A tryptophan sits on a strand of the target, a TF-B3 domain-containing protein from Corchorus, and the binding site spreads from that strand to nearby loops and a helix. The binder is an antibody Fv, numbered sequentially along each chain. Every structure and binding outcome here is computed, and none is measured.

Target sequence: MALCSKIIEHDDTGRYLTINQIYTEPFPSAAASGKLRVEDNNGIVWILSYRVKSGGTRVFSGDWPRFVQNYKVKAGNTIVIGMNGTGSTDHKIEVM

Starting design: VH: QVQLVQSGAEVKKPGASVKVSCKASGYTFTDYLIHWVRQAPGQGLEWMGWINPKRGNTNYTQMFQGRVTMTRDTSISTAYMEVSRLRSDDTAVYYCARGPLTPSSASILDVWGKGTTVTVSS VL: QSALTQPPSASGSPGQSVTISCTGTSSDIGDNNYISWYQQHPGKAPKLMIYEVSKRPSGVPDRFSGSKSGNTASLTVSGLQAEDEADYYCSSSVPNFTMVFGGGTKLTVL

Predicted complex (target, then binder):
Amino acid sequence: MALCSKIIEHDDTGRYLTINQIYTEPFPSAAASGKLRVEDNNGIVWILSYRVKSGGTRVFSGDWPRFVQNYKVKAGNTIVIGMNGTGSTDHKIEVM
Amino acid sequence: QVQLVQSGAEVKKPGASVKVSCKASGYTFTDYLIHWVRQAPGQGLEWMGWINPKRGNTNYTQMFQGRVTMTRDTSISTAYMEVSRLRSDDTAVYYCARGPLTPSSASILDVWGKGTTVTVSS
Amino acid sequence: QSALTQPPSASGSPGQSVTISCTGTSSDIGDNNYISWYQQHPGKAPKLMIYEVSKRPSGVPDRFSGSKSGNTASLTVSGLQAEDEADYYCSSSVPNFTMVFGGGTKLTVL
Repeated sequence: MALCSKIIEHDDTGRYLTINQIYTEPFPSAAASGKLRVEDNNGIVWILSYRVKSGGTRVFSGDWPRFVQNYKVKAGNTIVIGMNGTGSTDHKIEVM
Repeated sequence: QVQLVQSGAEVKKPGASVKVSCKASGYTFTDYLIHWVRQAPGQGLEWMGWINPKRGNTNYTQMFQGRVTMTRDTSISTAYMEVSRLRSDDTAVYYCARGPLTPSSASILDVWGKGTTVTVSS
Repeated sequence: QSALTQPPSASGSPGQSVTISCTGTSSDIGDNNYISWYQQHPGKAPKLMIYEVSKRPSGVPDRFSGSKSGNTASLTVSGLQAEDEADYYCSSSVPNFTMVFGGGTKLTVL
């Protein structure tokens, strides 16, 4: 189940990923900041630091720029963060 | 104590295959990647690939694609690496090493086996 | 794959400091790449000395230090001792979850 998604913009390919499209609250948790463990399709776990801005925008950092580099994420790709029904973490991340 | 114990030395002829084992102990086997690294006599370290023991998926360096197979048996905490169609230039010490599942730490190989010498000669 | 370039040899006298360089492209050694260093004595498996550019595992003396500037990582060994004579390899994680090693540097303690 997708919890948020974004069509990547150029500004997202640096240090920060900014997401406004949140499908389910609370996300990543009830806390306004923290760390989110996401598993990719290879079973590799990425640690995304996050904060929730006033207005509800989520800003992710931490491993994000390394994820971008590893998967060669570019403007026009879609990022989806959702529930991880079968993995070792509660959440998963996909690039489409 | 965390350790990786490898199988013994092998002598093979060109065209044969070799399968090296790497038994893990002292930690949860499925929580870490197992990497394989080889070193030809007098040469540097050459990364071959990894296996994720939980999922069984692998990632191989381009040079070994099609000739290497990495597998595991989680019931005995053992990883395996097999090289097929051996050539004399596959003569090397083959090491297993563990690394974290997090790519931000992927260049960390903190525990190594002692190595398995594979000699390929006619 | 991308190559990491190390000098083939380095030397120093006991008590001196030696710096070993490791140079790559911006995709091999950039802002988002972690660098590790391994020490290997003859006939032995490599040993992790530095990870995440500058961190030391437990048991590695503080005379081993690491840094990165631009596309060059550096290992500095201060207060050289005879047991520091070994081969040293840098490594970096690169795209698609692959890993590369530098060519190695033979450190001689004079």

At the start, the heavy chain meets target I44, V45 and W46 on the strand and the loop around target N42, while the light chain faces the helix at target R66 and N70. Residues marked heavy or light belong to the binder. Each step is compared with the reference, the best design so far, and its swaps carry forward only if it becomes the new reference.

Step 1. What happens with heavy L33->S + heavy N52->S + light S27->K + light N33->T?

Prediction: Binding is much weaker. In the reference, heavy L33 rests against target I44, heavy N52 hydrogen-bonds to the backbone of target N42, and both light residues graze target Q69. The variant cannot be placed reliably. Serine may be too short for either heavy-chain role, but no swap is tested alone.

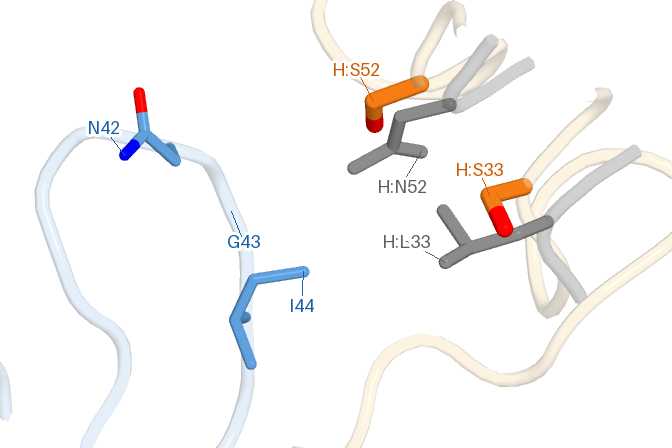
Heavy N52->S and heavy L33->S near target N42, G43 and I44, with old side chains gray, new ones orange and target residues blue. Only one of the repeated predictions is pictured each time, with dashes for its possible hydrogen bonds; only those that persist from model to model count as bonds in the text.

Step 2. How does heavy L101->I + light Y34->V fare?

Prediction: Computed binding stays about level, so the reference stands. Heavy I101 in CDR-H3 keeps the backbone hydrogen bond to target V45 and adds side-chain contact with it. Light V34 gives up the tyrosine's hydrogen bond and packing with target R66, and light F97 loses target Y71. Gains and losses may cancel.

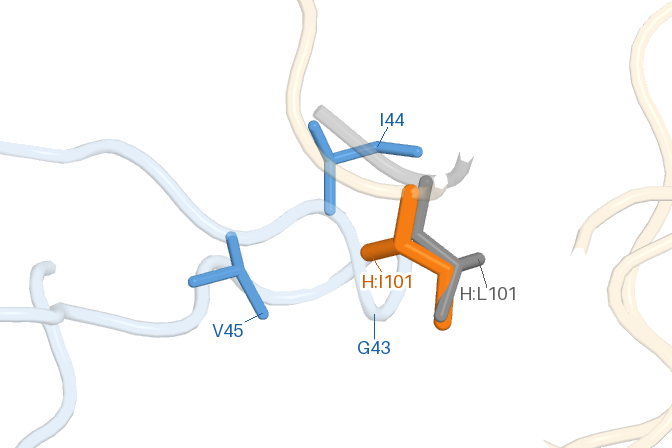
Heavy L101->I beside target G43, I44 and V45.

Step 3. What does light Y34->W + light V94->T do?

Prediction: The pair is expected to hurt badly. Light Y34 lies against target R66 and light V94 skims target N70, whereas the variant finds no dependable placement. Tryptophan may be too bulky beside the helix, though the threonine could also contribute.

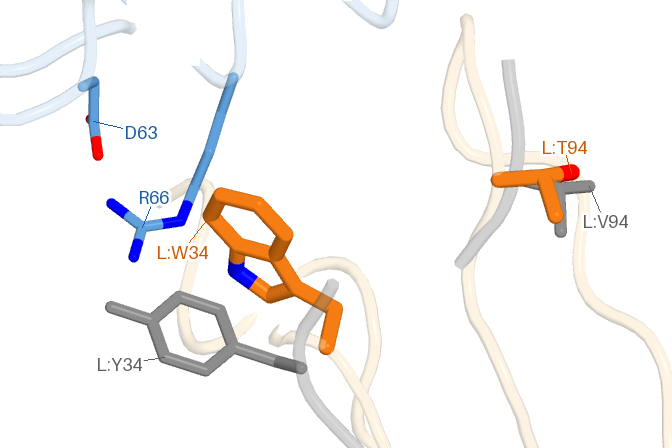
Light Y34->W and light V94->T, overlaid on the earlier pose near target D63 and R66.

Step 4. What follows from heavy P103->R + heavy L109->F?

Prediction: Computed binding goes up sharply, and this becomes the reference. Heavy P103 sits against target I44 and W46, yet the arginine only brushes target V45, and heavy 109 has no lasting contact in either form. The contacts do not explain the gain. Removing proline might let CDR-H3 settle differently.

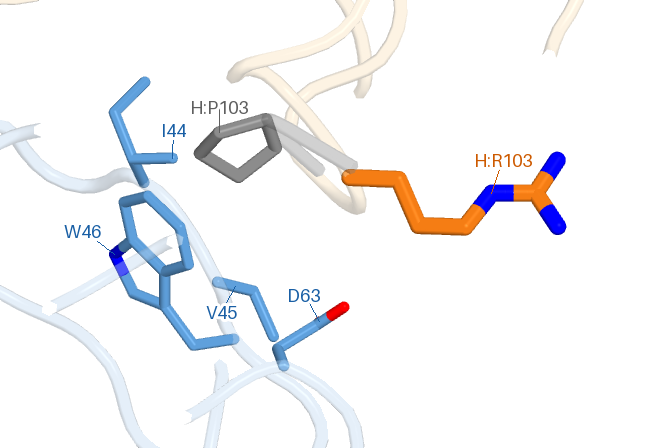
Heavy P103->R near target I44, V45, W46 and D63.

Step 5. Where does heavy L101->I + heavy S104->K + heavy S105->H + light N32->K lead?

Prediction: Binding falls steeply, with no trustworthy pose. Heavy L101->I was tolerated in step 2, so suspicion falls on the others. Neither serine holds the target, but light N32 lies against target P65 and R66, where a lysine could meet charge repulsion.

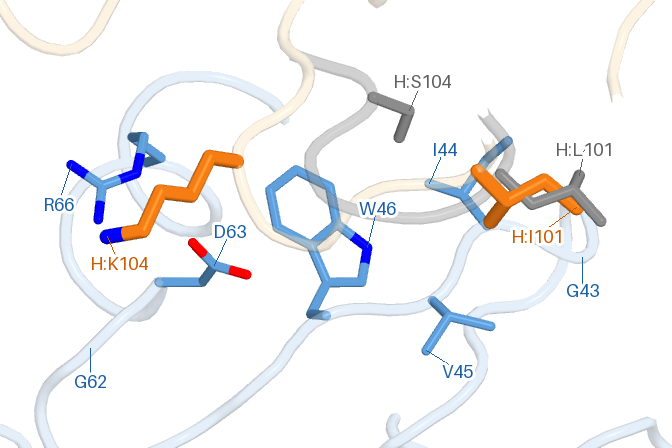
Heavy L101->I and heavy S104->K, overlaid on the earlier pose near target I44, V45, W46, D63 and R66.

Step 6. What about light N32->T + light F97->Q?

Prediction: Binding is far weaker, and the model cannot settle on a complex. Besides altering light N32 at the helix, this replaces light F97 in CDR-L3, whose ring meets target I44 while its backbone bonds to target N70. Polar glutamine is probably a poor cover for isoleucine, although either swap could be responsible.

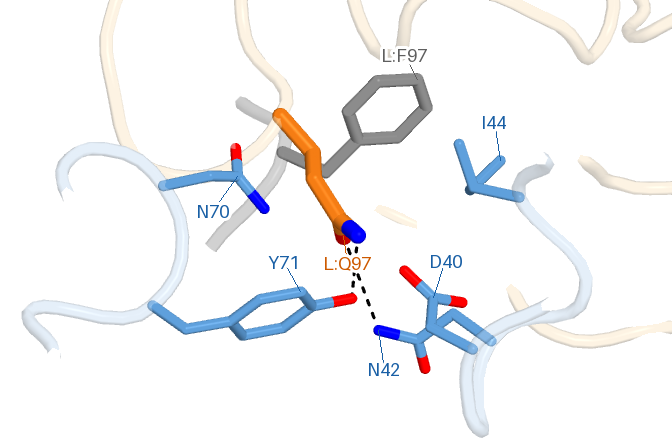
Light F97->Q among target D40, N42, I44, N70 and Y71.

Step 7. How does the design respond to heavy L33->I + heavy R55->H?

Prediction: Computed binding drops heavily, leaving no credible pose. Heavy R55 in CDR-H2 forms a salt bridge with target E39, bonds to the backbone of target N41 and lies along target N42 and G43. Shorter, mostly neutral histidine is unlikely to do all that. Reshaping heavy L33 against target I44 may add to the cost.

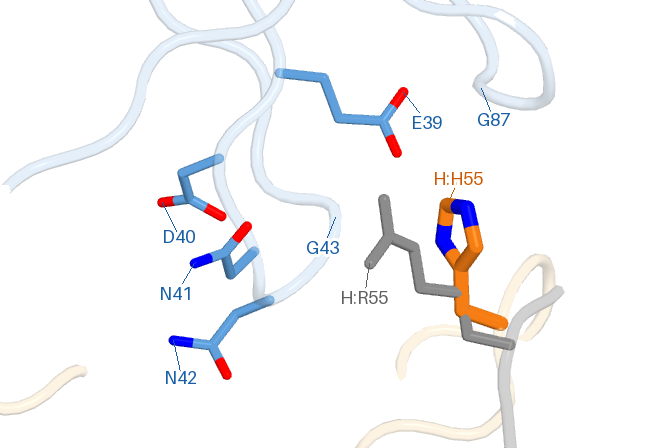
Heavy R55->H beside target E39, D40, N41, N42 and G43.

Step 8. What comes of heavy K54->E + heavy S104->D?

Prediction: These swaps are expected to hurt greatly. Heavy 54 loses its faint touch on target S88, heavy D104 just reaches target D63, and heavy N57 gains a hydrogen bond to target N42. Added negative charge may be unwelcome at a site containing target E39, D40 and D63.

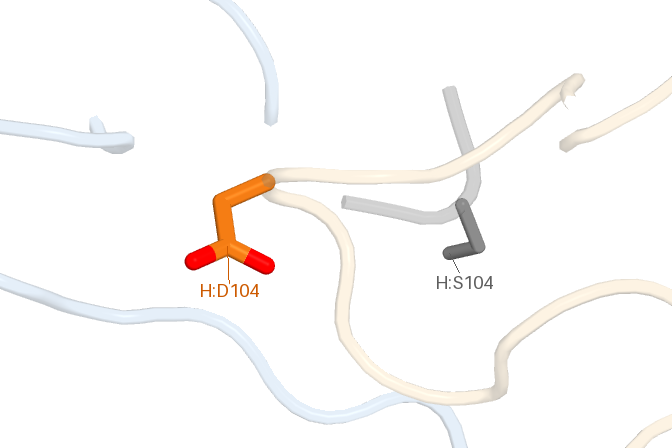
Heavy S104->D, with the old binder overlaid on the new pose and no target residue close enough to draw.

Step 9. What is the effect of heavy T102->I + light N33->D?

Prediction: Binding goes down a long way. Heavy 102 stays marginal near target V45, while light D33 loses the asparagine's hydrogen bond to target Q69. Light N32 also leaves target P65, and light F97 loses its backbone bond to target N70. New packing on target S88, I44 and Q69 does not compensate. Aspartate's side chain cannot donate a hydrogen bond, which may loosen the hold on the helix.

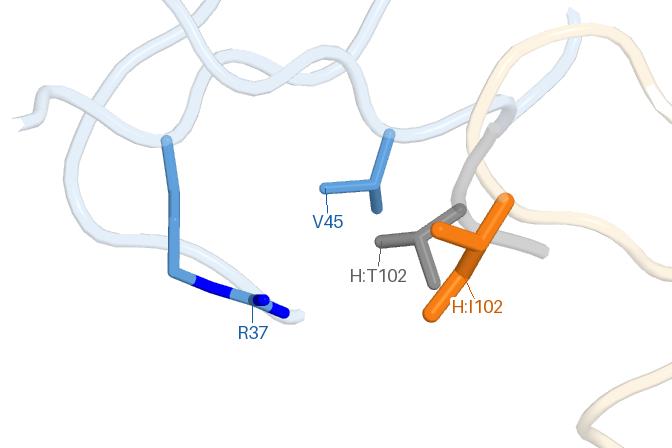
Heavy T102->I near target R37 and V45.

Step 10. How does heavy T102->N + light P95->S turn out?

Prediction: Binding is considerably weaker. Heavy N102 sits closer against target V45 than threonine does, and light 95 shifts from target K72 to N70. These contacts offer no clear cause, though losing proline may relax the shape of CDR-L3.

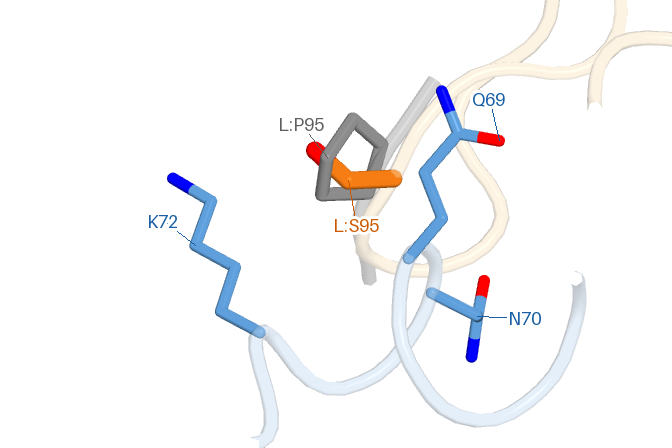
Light P95->S near target Q69, N70 and K72.

Step 11. What happens with heavy A106->I + light Y34->F?

Prediction: Computed binding goes up, giving a new reference. Heavy I106 just reaches target I44, which alanine does not. Light F34 keeps a ring against target R66, and light P95 gains contact with target Q69. Extra nonpolar cover near the strand may help, but neither swap is isolated.

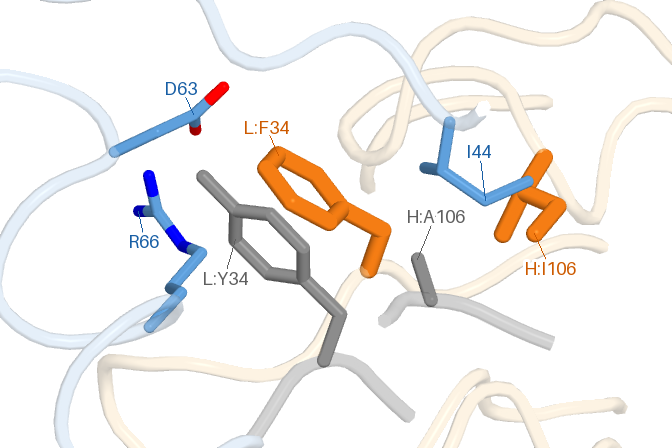
Light Y34->F and heavy A106->I with target I44, D63 and R66.

Step 12. What does light P95->G + light F97->Y do?

Prediction: A large loss of binding is expected. Light Y97 adds hydrogen bonds to target D40, N70 and Y71 but no longer packs against Y71. Light G95 lets go of target Q69, and light N96 loses a backbone bond to target N70. As in step 10, removing the proline may unsettle the loop, and the new hydrogen bonds do not rescue the design.

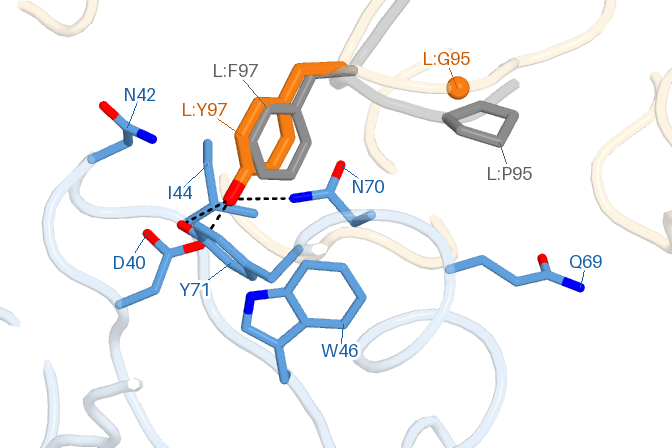
Light F97->Y and light P95->G among target D40, N42, I44, W46, Q69, N70 and Y71.

Step 13. How does heavy R103->Y + heavy S107->H + light F34->Y + light V94->L fare?

Prediction: Binding is stronger, and all four swaps carry forward. In the reference, heavy R103 now bonds to target V45 backbone to backbone and lies against target W46. Tyrosine keeps both and adds target I44 and R66, spanning strand and helix. Light Y34 hydrogen-bonds to target D63 and R66, and heavy I106 closes onto target I44. Light L94 only grazes target N70, and heavy H107 makes no lasting contact. The tyrosines are plausible, though unproven, sources of the gain.

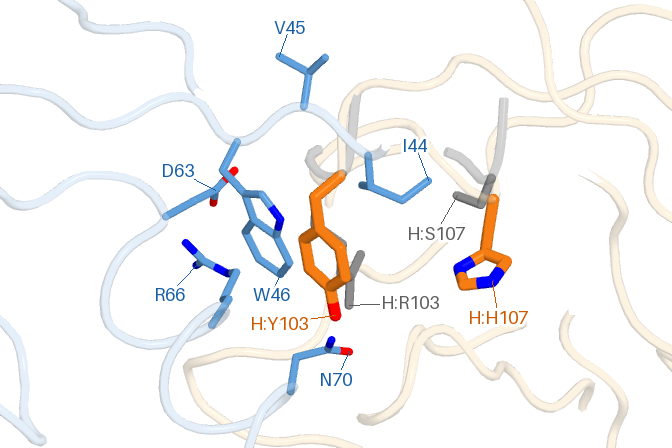
Heavy R103->Y and heavy S107->H near target I44, V45, W46, D63, R66 and N70.

Step 14. What follows from heavy T102->I + heavy I108->T?

Prediction: The pair is expected to help, and it becomes the reference. Heavy 102 trades packing on target I47 for light touches on target R37, V45 and I47, while heavy 108 stays off the target. Light N96 gains a backbone bond to target N70, and light Y34 gains packing on target D63 but loses its bond to R66. Heavy Y103 leaves target I44. These mixed shifts give no clear cause. Heavy T102->I also appears in step 9, so that loss may reflect light N33->D or the different background.

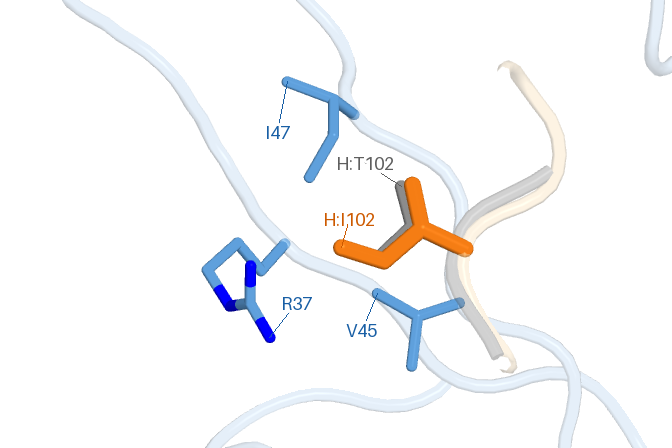
Heavy T102->I beside target R37, V45 and I47.

Step 15. Where does heavy Y103->P + heavy H107->F + light L94->P + light M99->G lead?

Prediction: Computed binding goes down sharply. Heavy P103 meets target I44 and W46 but loses R66 and the bond to V45, plausibly because proline has no backbone NH. Heavy L33 and I106 leave target I44, and light N32 stops packing against target R66, although heavy R55 gains a bond to the backbone of target D40. The other swapped positions have little or no target contact but could alter loop shape.

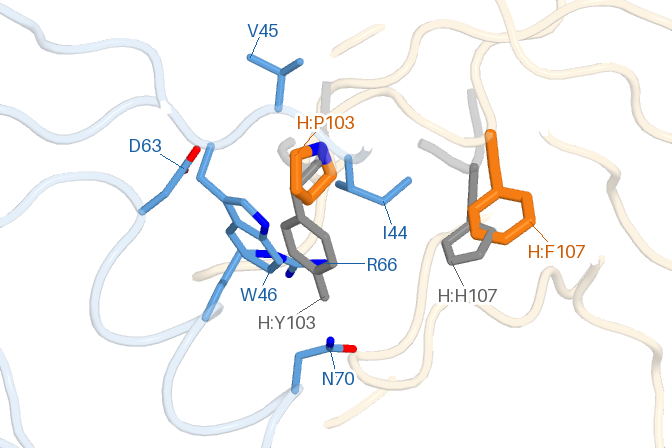
Heavy Y103->P and heavy H107->F near target I44, V45, W46, D63, R66 and N70.

Step 16. What about heavy I106->W + light Y34->W?

Prediction: Binding is much weaker. Heavy W106 loses target I44, and light W34 loses target D63 and scarcely reaches R66. Light N32 also releases target R66, and heavy N57 drops a bond to target N42, which heavy W50 now touches. Echoing step 3, tryptophan may be too large to fit.

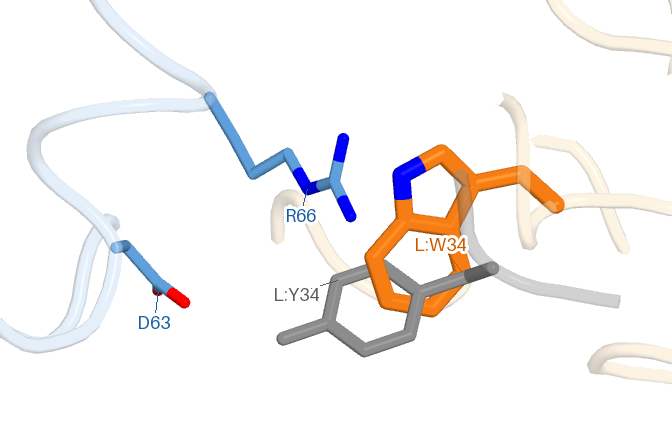
Light Y34->W near target D63 and R66.

The best design is the one from step 14, with a confidently modelled interface and far stronger predicted binding than the start. It carries heavy T102->I + P103->Y + A106->I + S107->H + I108->T + L109->F, together with light V94->L.

Final design: VH: QVQLVQSGAEVKKPGASVKVSCKASGYTFTDYLIHWVRQAPGQGLEWMGWINPKRGNTNYTQMFQGRVTMTRDTSISTAYMEVSRLRSDDTAVYYCARGPLIYSSIHTFDVWGKGTTVTVSS VL: QSALTQPPSASGSPGQSVTISCTGTSSDIGDNNYISWYQQHPGKAPKLMIYEVSKRPSGVPDRFSGSKSGNTASLTVSGLQAEDEADYYCSSSLPNFTMVFGGGTKLTVL

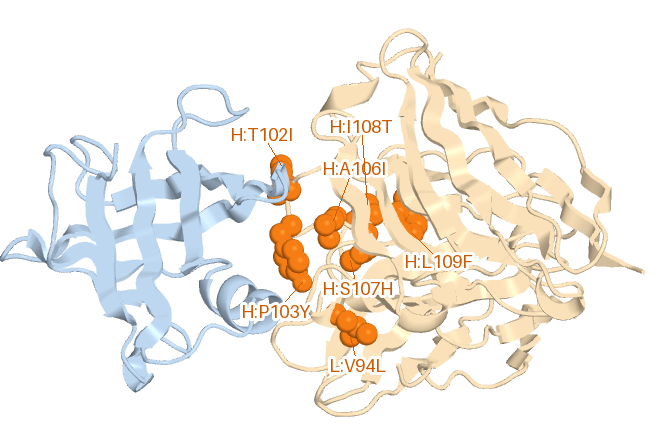
The final complex, with the target pale blue, the binder pale orange and side chains that differ from the start as orange spheres.

On the strand, the predictions favor nonpolar cover for target I44 and W46: leucine at heavy 33, isoleucine at heavy 106, phenylalanine at light 97 and tyrosine at heavy 103. The backbones of heavy 101 and 103 pair with target V45. Around target E39 and N42, they favor keeping heavy R55 for its salt bridge and heavy N52 and N57 for their hydrogen bonds. At the helix, they favor light N32 and N33, a tyrosine or phenylalanine at light 34 against target R66, and light P95 beside the backbone bonds from light N96 and F97 to target N70.

The predictions disfavor proline at heavy 103, tryptophan at light 34 or heavy 106, added acidic residues, and replacing light P95 or F97. Because every step combines swaps, these preferences are inferences from combinations.